Redesigning a minibinder against a putative bacterial nucleotidyltransferase

Target, a putative nucleotidyltransferase: MEYLTAAEKAALAELREELRKMLGDRLVGLYLYGSKARGDYGAGSDVDVAVIVKGLTGNLKKAVFDKAADIELERDLCLSTLVLSEEQFELLKRRERRIGLDIEREGVSLL

Starting binder, 76 residues: MLLEVIMRLMIAIAKVVKMGSSKDEIYEIIKDFNKDEIREAYRALKHLKEERLFGSEEGIKKAKKILKAIRRRRNR

The site centred on a target helix where exposed hydrophobic residues, F65, A69 and L73, lay among the acids D66, D70 and E72, with D76 in the following loop. Binder helix 3 made most of the contacts. Its Y42 covered target A69 and L73 and hydrogen-bonded to E72, while its R43 and K46 formed salt bridges with target D70 and E72, respectively. All structures and binding effects here were computed predictions, not measurements. Each trial made swaps in the template, the best binder so far.

1. R8->K + R39->Q + Y42->R + E50->Q lowered predicted affinity. The variant could not be placed reliably on the target, leaving its contacts unknown. Arginine was probably a poor substitute for the ring over target A69 and L73, and glutamine removed a positive charge beside target D70, but the four effects could not be separated.

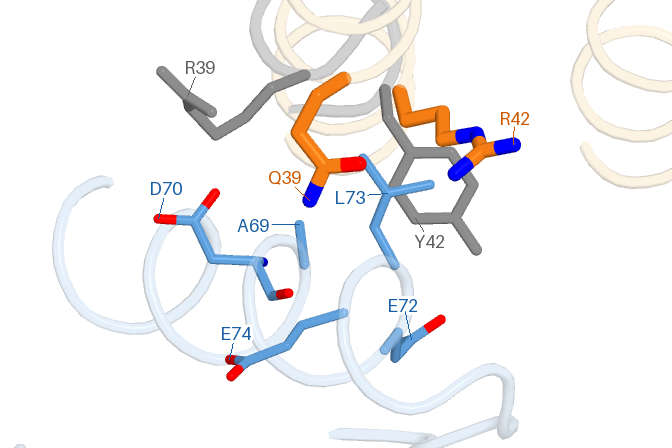
Y42->R and R39->Q near target A69, D70, E72 and L73, with old side chains gray, new ones orange and target residues blue. Dashes in these pictures mark polar contacts in a single prediction; a bond that most other predictions lack is treated as absent in the text.

2. R8->H + R39->L + R43->A + E50->L was predicted to bind more weakly. The three arginines had all met target acids: R8, on helix 1, paired with target D76, while R39 and R43 reached target D70. No dependable complex emerged, plausibly because so much complementary charge had gone.

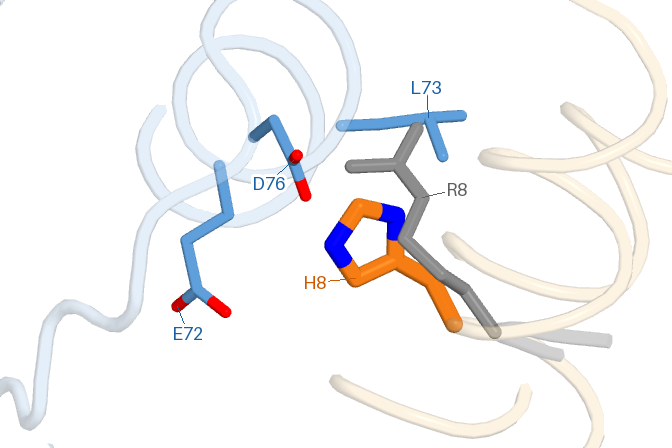
R8->H beside target E72, L73 and D76.

3. With R8->L + I38->A + R39->P + R43->K, predicted affinity fell, and the binder's position became uncertain. Leucine could not keep the salt bridge to target D76, and alanine shortened a side chain that had rested on target L73. Proline, lacking a backbone NH, may also have disturbed helix 3.

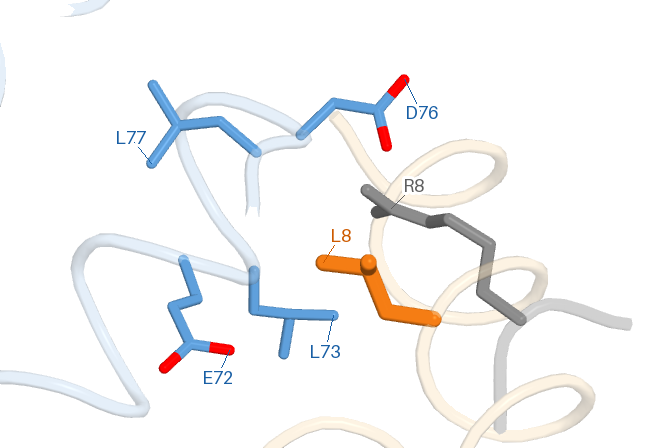
R8->L with target E72, L73, D76 and L77.

4. K18->N left predicted affinity about the same. Neither side chain at this helix 1 position engaged the target consistently, so this particular positive charge seemed dispensable. The starting design remained the template.

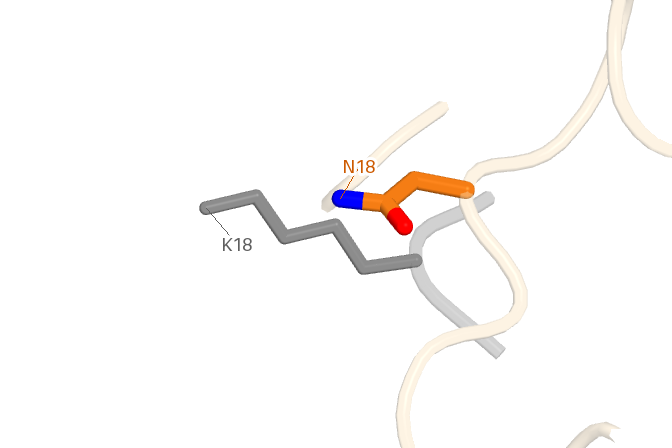
K18->N, with no target residue close enough to draw.

5. R39->M + Y42->F + R43->I + K46->D gave weaker predicted binding, with no trustworthy docking. Binder K46 had lain across target A68 and A69, paired with target E72 and hydrogen-bonded to the target L79 backbone. Aspartate there would be expected to repel E72, while phenylalanine lacked the hydroxyl that binder Y42 had offered the same acid. Both arginines facing target D70 were lost too.

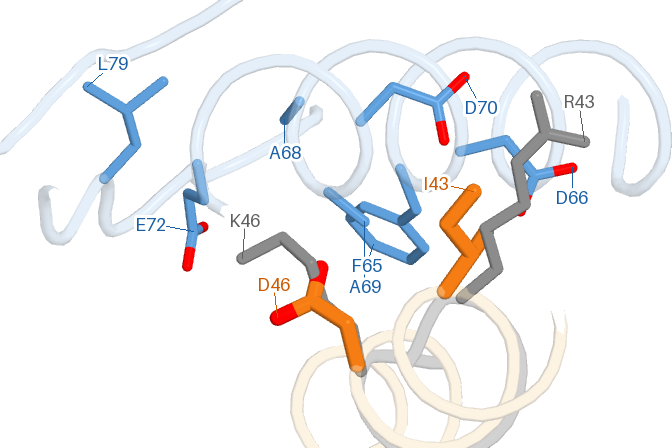
K46->D and R43->I near target D66, A69, D70, E72 and L79.

6. G20->E + H47->Y + E50->D + N75->R raised predicted affinity and became the template. The shorter binder D50 still touched target F65 and now also met target T81, hydrogen-bonding to its backbone, despite lying near the like charge of target E72. Binder Y47 kept the histidine's contact with target F65 but not with target K62. Positions 20 and 75 made no lasting contact. The new hydrogen bond was a plausible contributor, though no swap was tested alone.

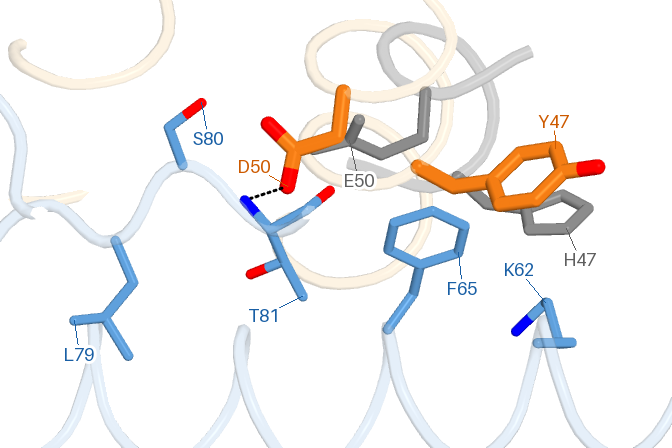
E50->D and H47->Y with target K62, F65, S80 and T81.

7. R8->E + R39->V + Y42->D + E51->A was predicted to bind much more weakly, and no clear binding mode remained. Two new carboxylates replaced residues that had faced target D76 and E72, making repulsion a likely factor. Alanine also removed binder E51, which had paired with target K61 and leaned on target F65.

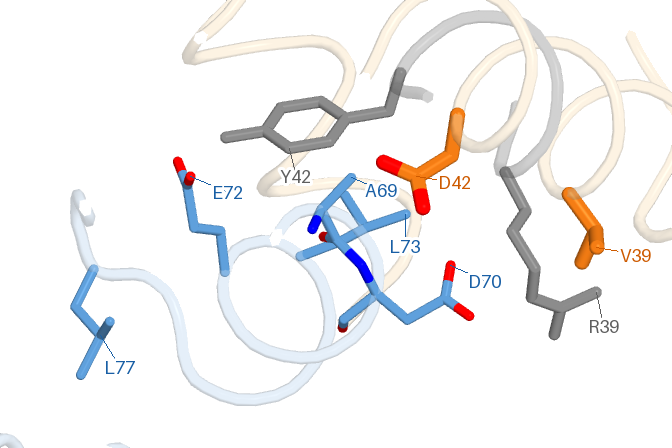
Y42->D and R39->V near target A69, D70, E72 and L73.

8. After R43->A + K49->F + D50->L + E51->R, predicted affinity was far lower. In the template, binder R43 had bridged target D66 and D70, binder K49 had paired with target D46, and binder E51 with target K61. The variant's placement was unreliable, but none of its new side chains could have kept those salt bridges.

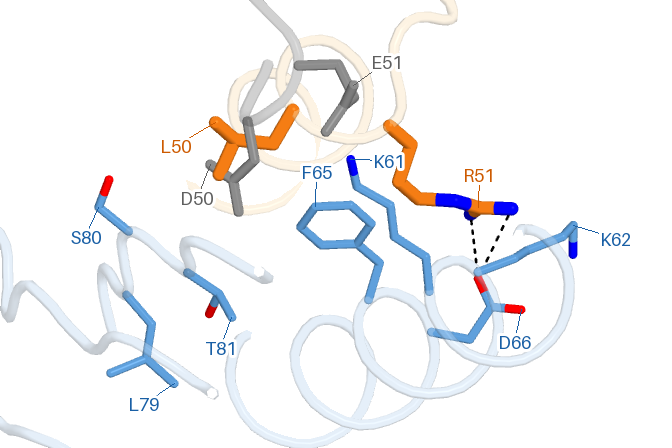
D50->L and E51->R with target K61, F65, S80 and T81.

9. M19->G was predicted to bind far more tightly and was carried forward. Neither residue at this loop position had a stable target contact, so local contacts did not explain the gain. Elsewhere, binder E51 settled against target K61, and K64 and K68 on binder helix 4 gained salt bridges to target E72 and D76. Glycine allows backbone angles that other residues disfavor, and it may have let the helices sit better against the site.

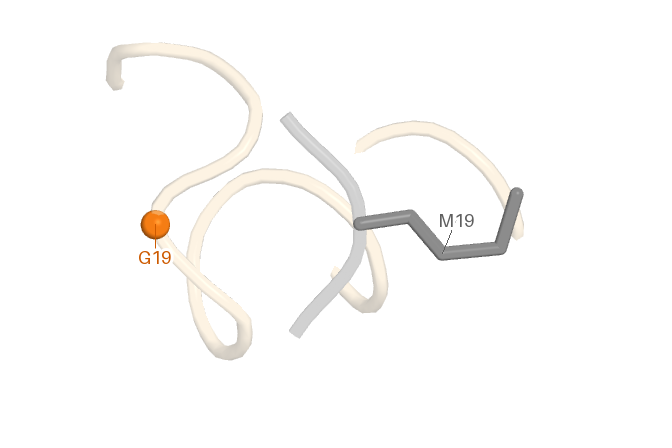
M19->G, with no target residue within drawing range.

10. Y42->L sharply lowered predicted affinity and left the binder without a well-defined position. Tyrosine had spanned target A69, E72 and L73 while hydrogen-bonding to E72. Since this was the only swap, hydrophobicity alone appeared insufficient here, although the loss of the ring could not be distinguished from that of the hydroxyl.

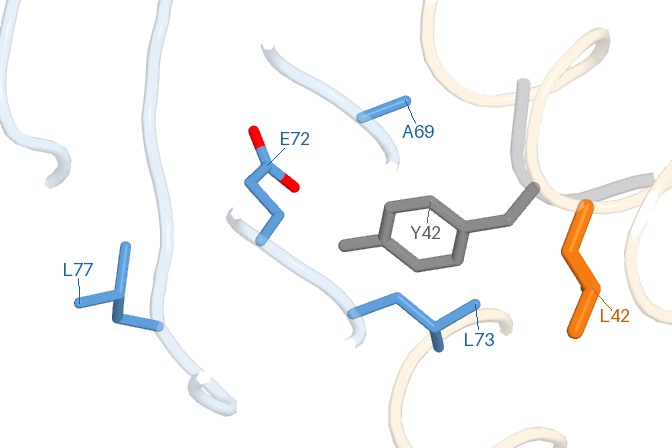
Y42->L beside target A69, E72, L73 and L77.

11. R43->A + Y47->F + D50->G + E51->R weakened predicted binding greatly, and the new contacts could not be read with confidence. As in trial 8, the arginine bridging target D66 and D70 was gone and the charge facing target K61 was reversed. Glycine within helix 3 may also have loosened the segment over target F65.

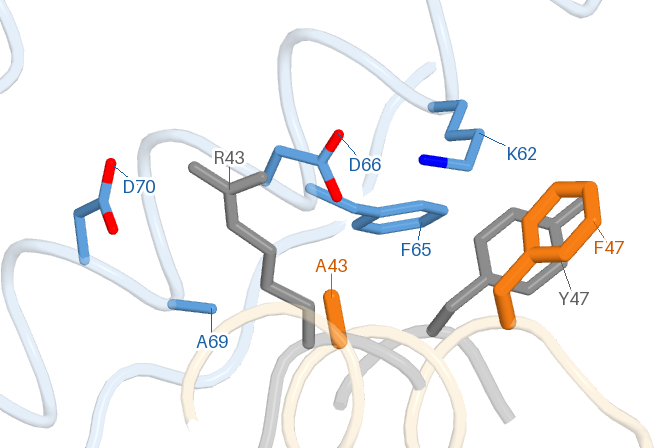
Y47->F and R43->A with target K62, F65, D66 and D70.

12. D24->E + Y47->H + D50->E + K62->H made little difference to predicted affinity, and the template stayed. Binder H47 touched target K62 and F65 as tyrosine had, and binder E50 kept the hydrogen bond to target T81. The other two swaps lay outside the interface. Helix 4 gained contacts while helix 3 lost some. Restoring the original residues at 47 and 50 thus seemed tolerable here, a caution against crediting those positions for trial 6.

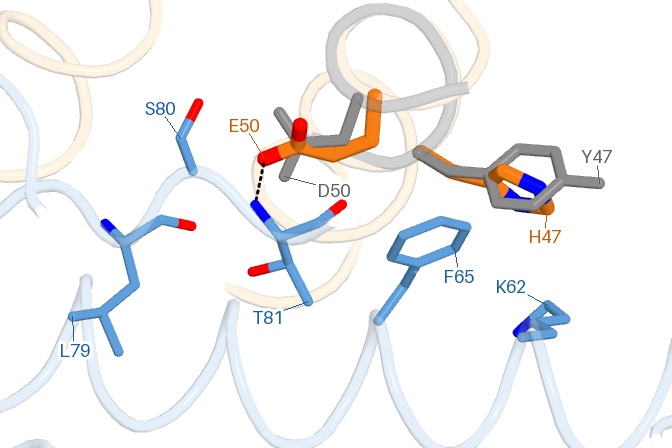
D50->E and Y47->H near target K62, F65, S80 and T81.

13. For R39->Y + D50->P + E51->D + R72->L, predicted affinity was much lower. The binder shifted, and although its Y39 touched target D70 and L73, its P50 and D51 no longer held target K61, F65, S80 or T81. The salt bridges from binder R72 to target D76 and from binder R43 to target D66 also disappeared. Proline may have distorted helix 3, and aspartate may have been too short to reach target K61.

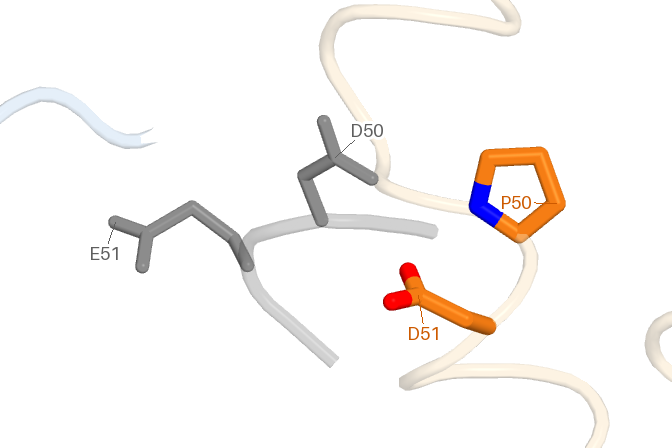
D50->P and E51->D, with no target residue near enough to show.

14. R42 being still tyrosine, Y42->W + R43->Y + K49->T + R75->Y was predicted to bind far more weakly, with no convincing arrangement of the two chains. Tryptophan may not have fitted the tyrosine's place over target A69, E72 and L73. The swaps at 43 and 49 removed partners for target D66, D70 and D46, whereas binder R75 had only grazed target E74.

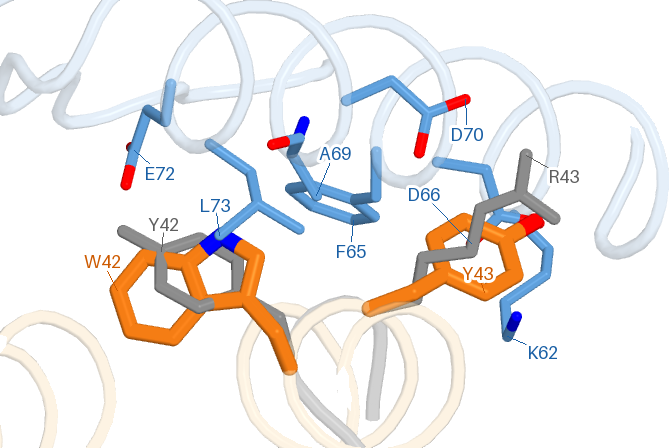
R43->Y and Y42->W with target D66, A69, D70, E72 and L73.

15. R39->M caused a large drop in predicted affinity. Arginine had rested against target D70, while methionine lay on target L73 instead. The binder moved, its R43 lost target A69 and the salt bridge to target D66, and its K49 lost target D46. Although R39 had formed no salt bridge itself, its charge may have helped keep helix 3 in register along the acidic surface.

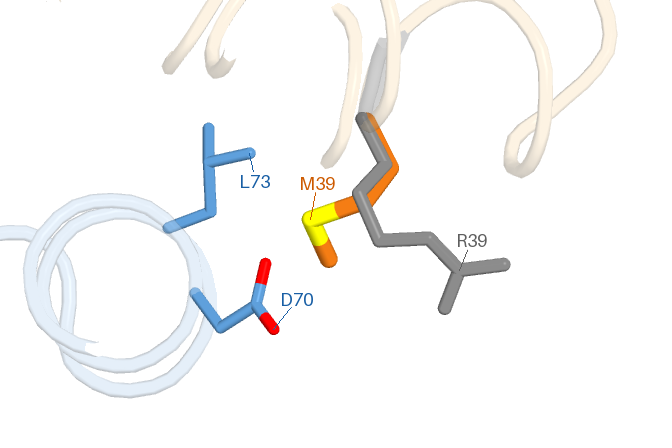
R39->M beside target D70 and L73.

16. V5->K + K62->E + R72->K + R74->Y gave higher predicted affinity and became the template. On helix 4, binder R74 had made no persistent contact, but tyrosine lay against target L73 and E74 and hydrogen-bonded to E74. Binder K72 kept the salt bridge to target D76 and nestled against it, while positions 5 and 62 stayed clear of the target. Binder K64 switched from target E72 to D46, binder K49 and K68 lost their salt bridges, and binder R39 and R71 gained packing. The tyrosine looked the likeliest contributor, but was not isolated.

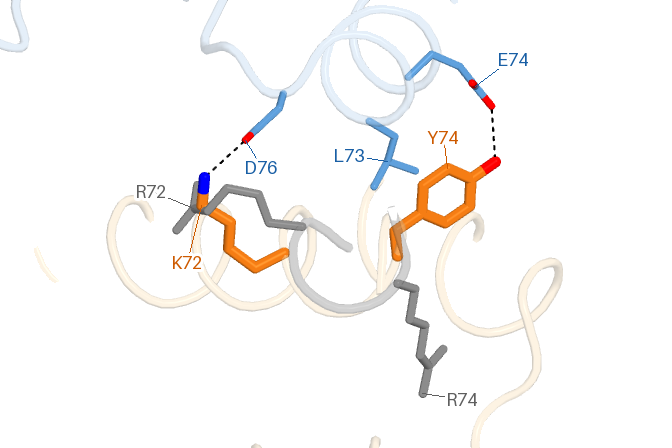
R74->Y and R72->K with target L73, E74 and D76.

17. S22->I + K49->L + D50->E + Y74->R was predicted to bind much more weakly. Binder R74 still touched target L73 but lost target E74. Binder E50 kept the backbone hydrogen bond to target T81 yet no longer packed against it or S80, and binder K46 lost contacts with target A68 and T81. Binder K49 had only brushed target C78 and S80, and neither L49 nor I22 engaged the target. Because D50->E had been tolerated in trial 12, losing the tyrosine was a reasonable, unproven, explanation.

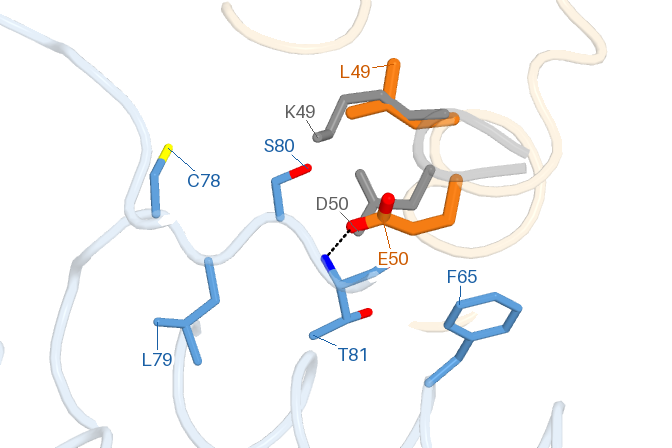
D50->E and K49->L near target F65, C78, S80 and T81.

The best design came from trial 16 and was predicted to bind far more tightly than the start. It carried V5->K + M19->G + G20->E + H47->Y + E50->D + K62->E + R72->K + R74->Y + N75->R.

Final binder: MLLEKIMRLMIAIAKVVKGESSKDEIYEIIKDFNKDEIREAYRALKYLKDERLFGSEEGIKEAKKILKAIRKRYRR

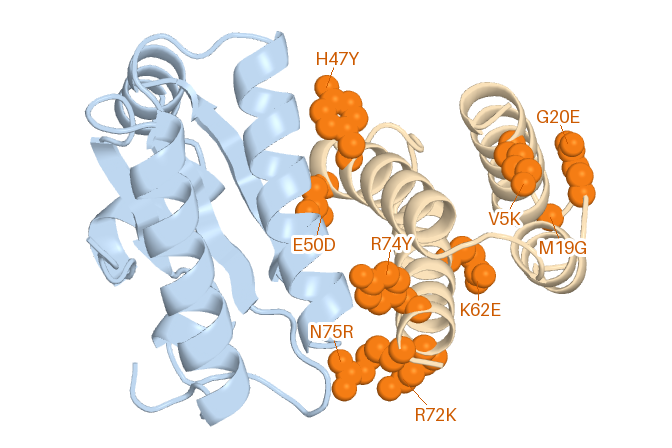
The final complex, with the target pale blue, the binder pale orange and side chains that differ from the start as orange spheres.

The predictions favored a binder that met this target's acids with long basic side chains and covered its exposed hydrophobic residues with rings able to hydrogen-bond. On helix 3, single swaps supported tyrosine at 42, over target A69, E72 and L73, and arginine at 39, beside target D70. Contacts and combined swaps pointed to binder R43 for target D66 and D70, binder K46 for target E72, and binder E51 for target K61. Around target F65, tyrosine or histidine at 47 and an acid at 50 appeared suitable.

On helix 4, the favored design placed Y74 against target L73 and E74, K64 by target D46, and R71, K72 and R75 around target D76. Away from the interface, glycine at loop position 19 was strongly preferred to methionine. The predictions argued against leucine at 42 and methionine at 39 and, less directly, against acids at 42 or 46, a positive charge at 51, losing R43, and proline or glycine along the binding face of helix 3.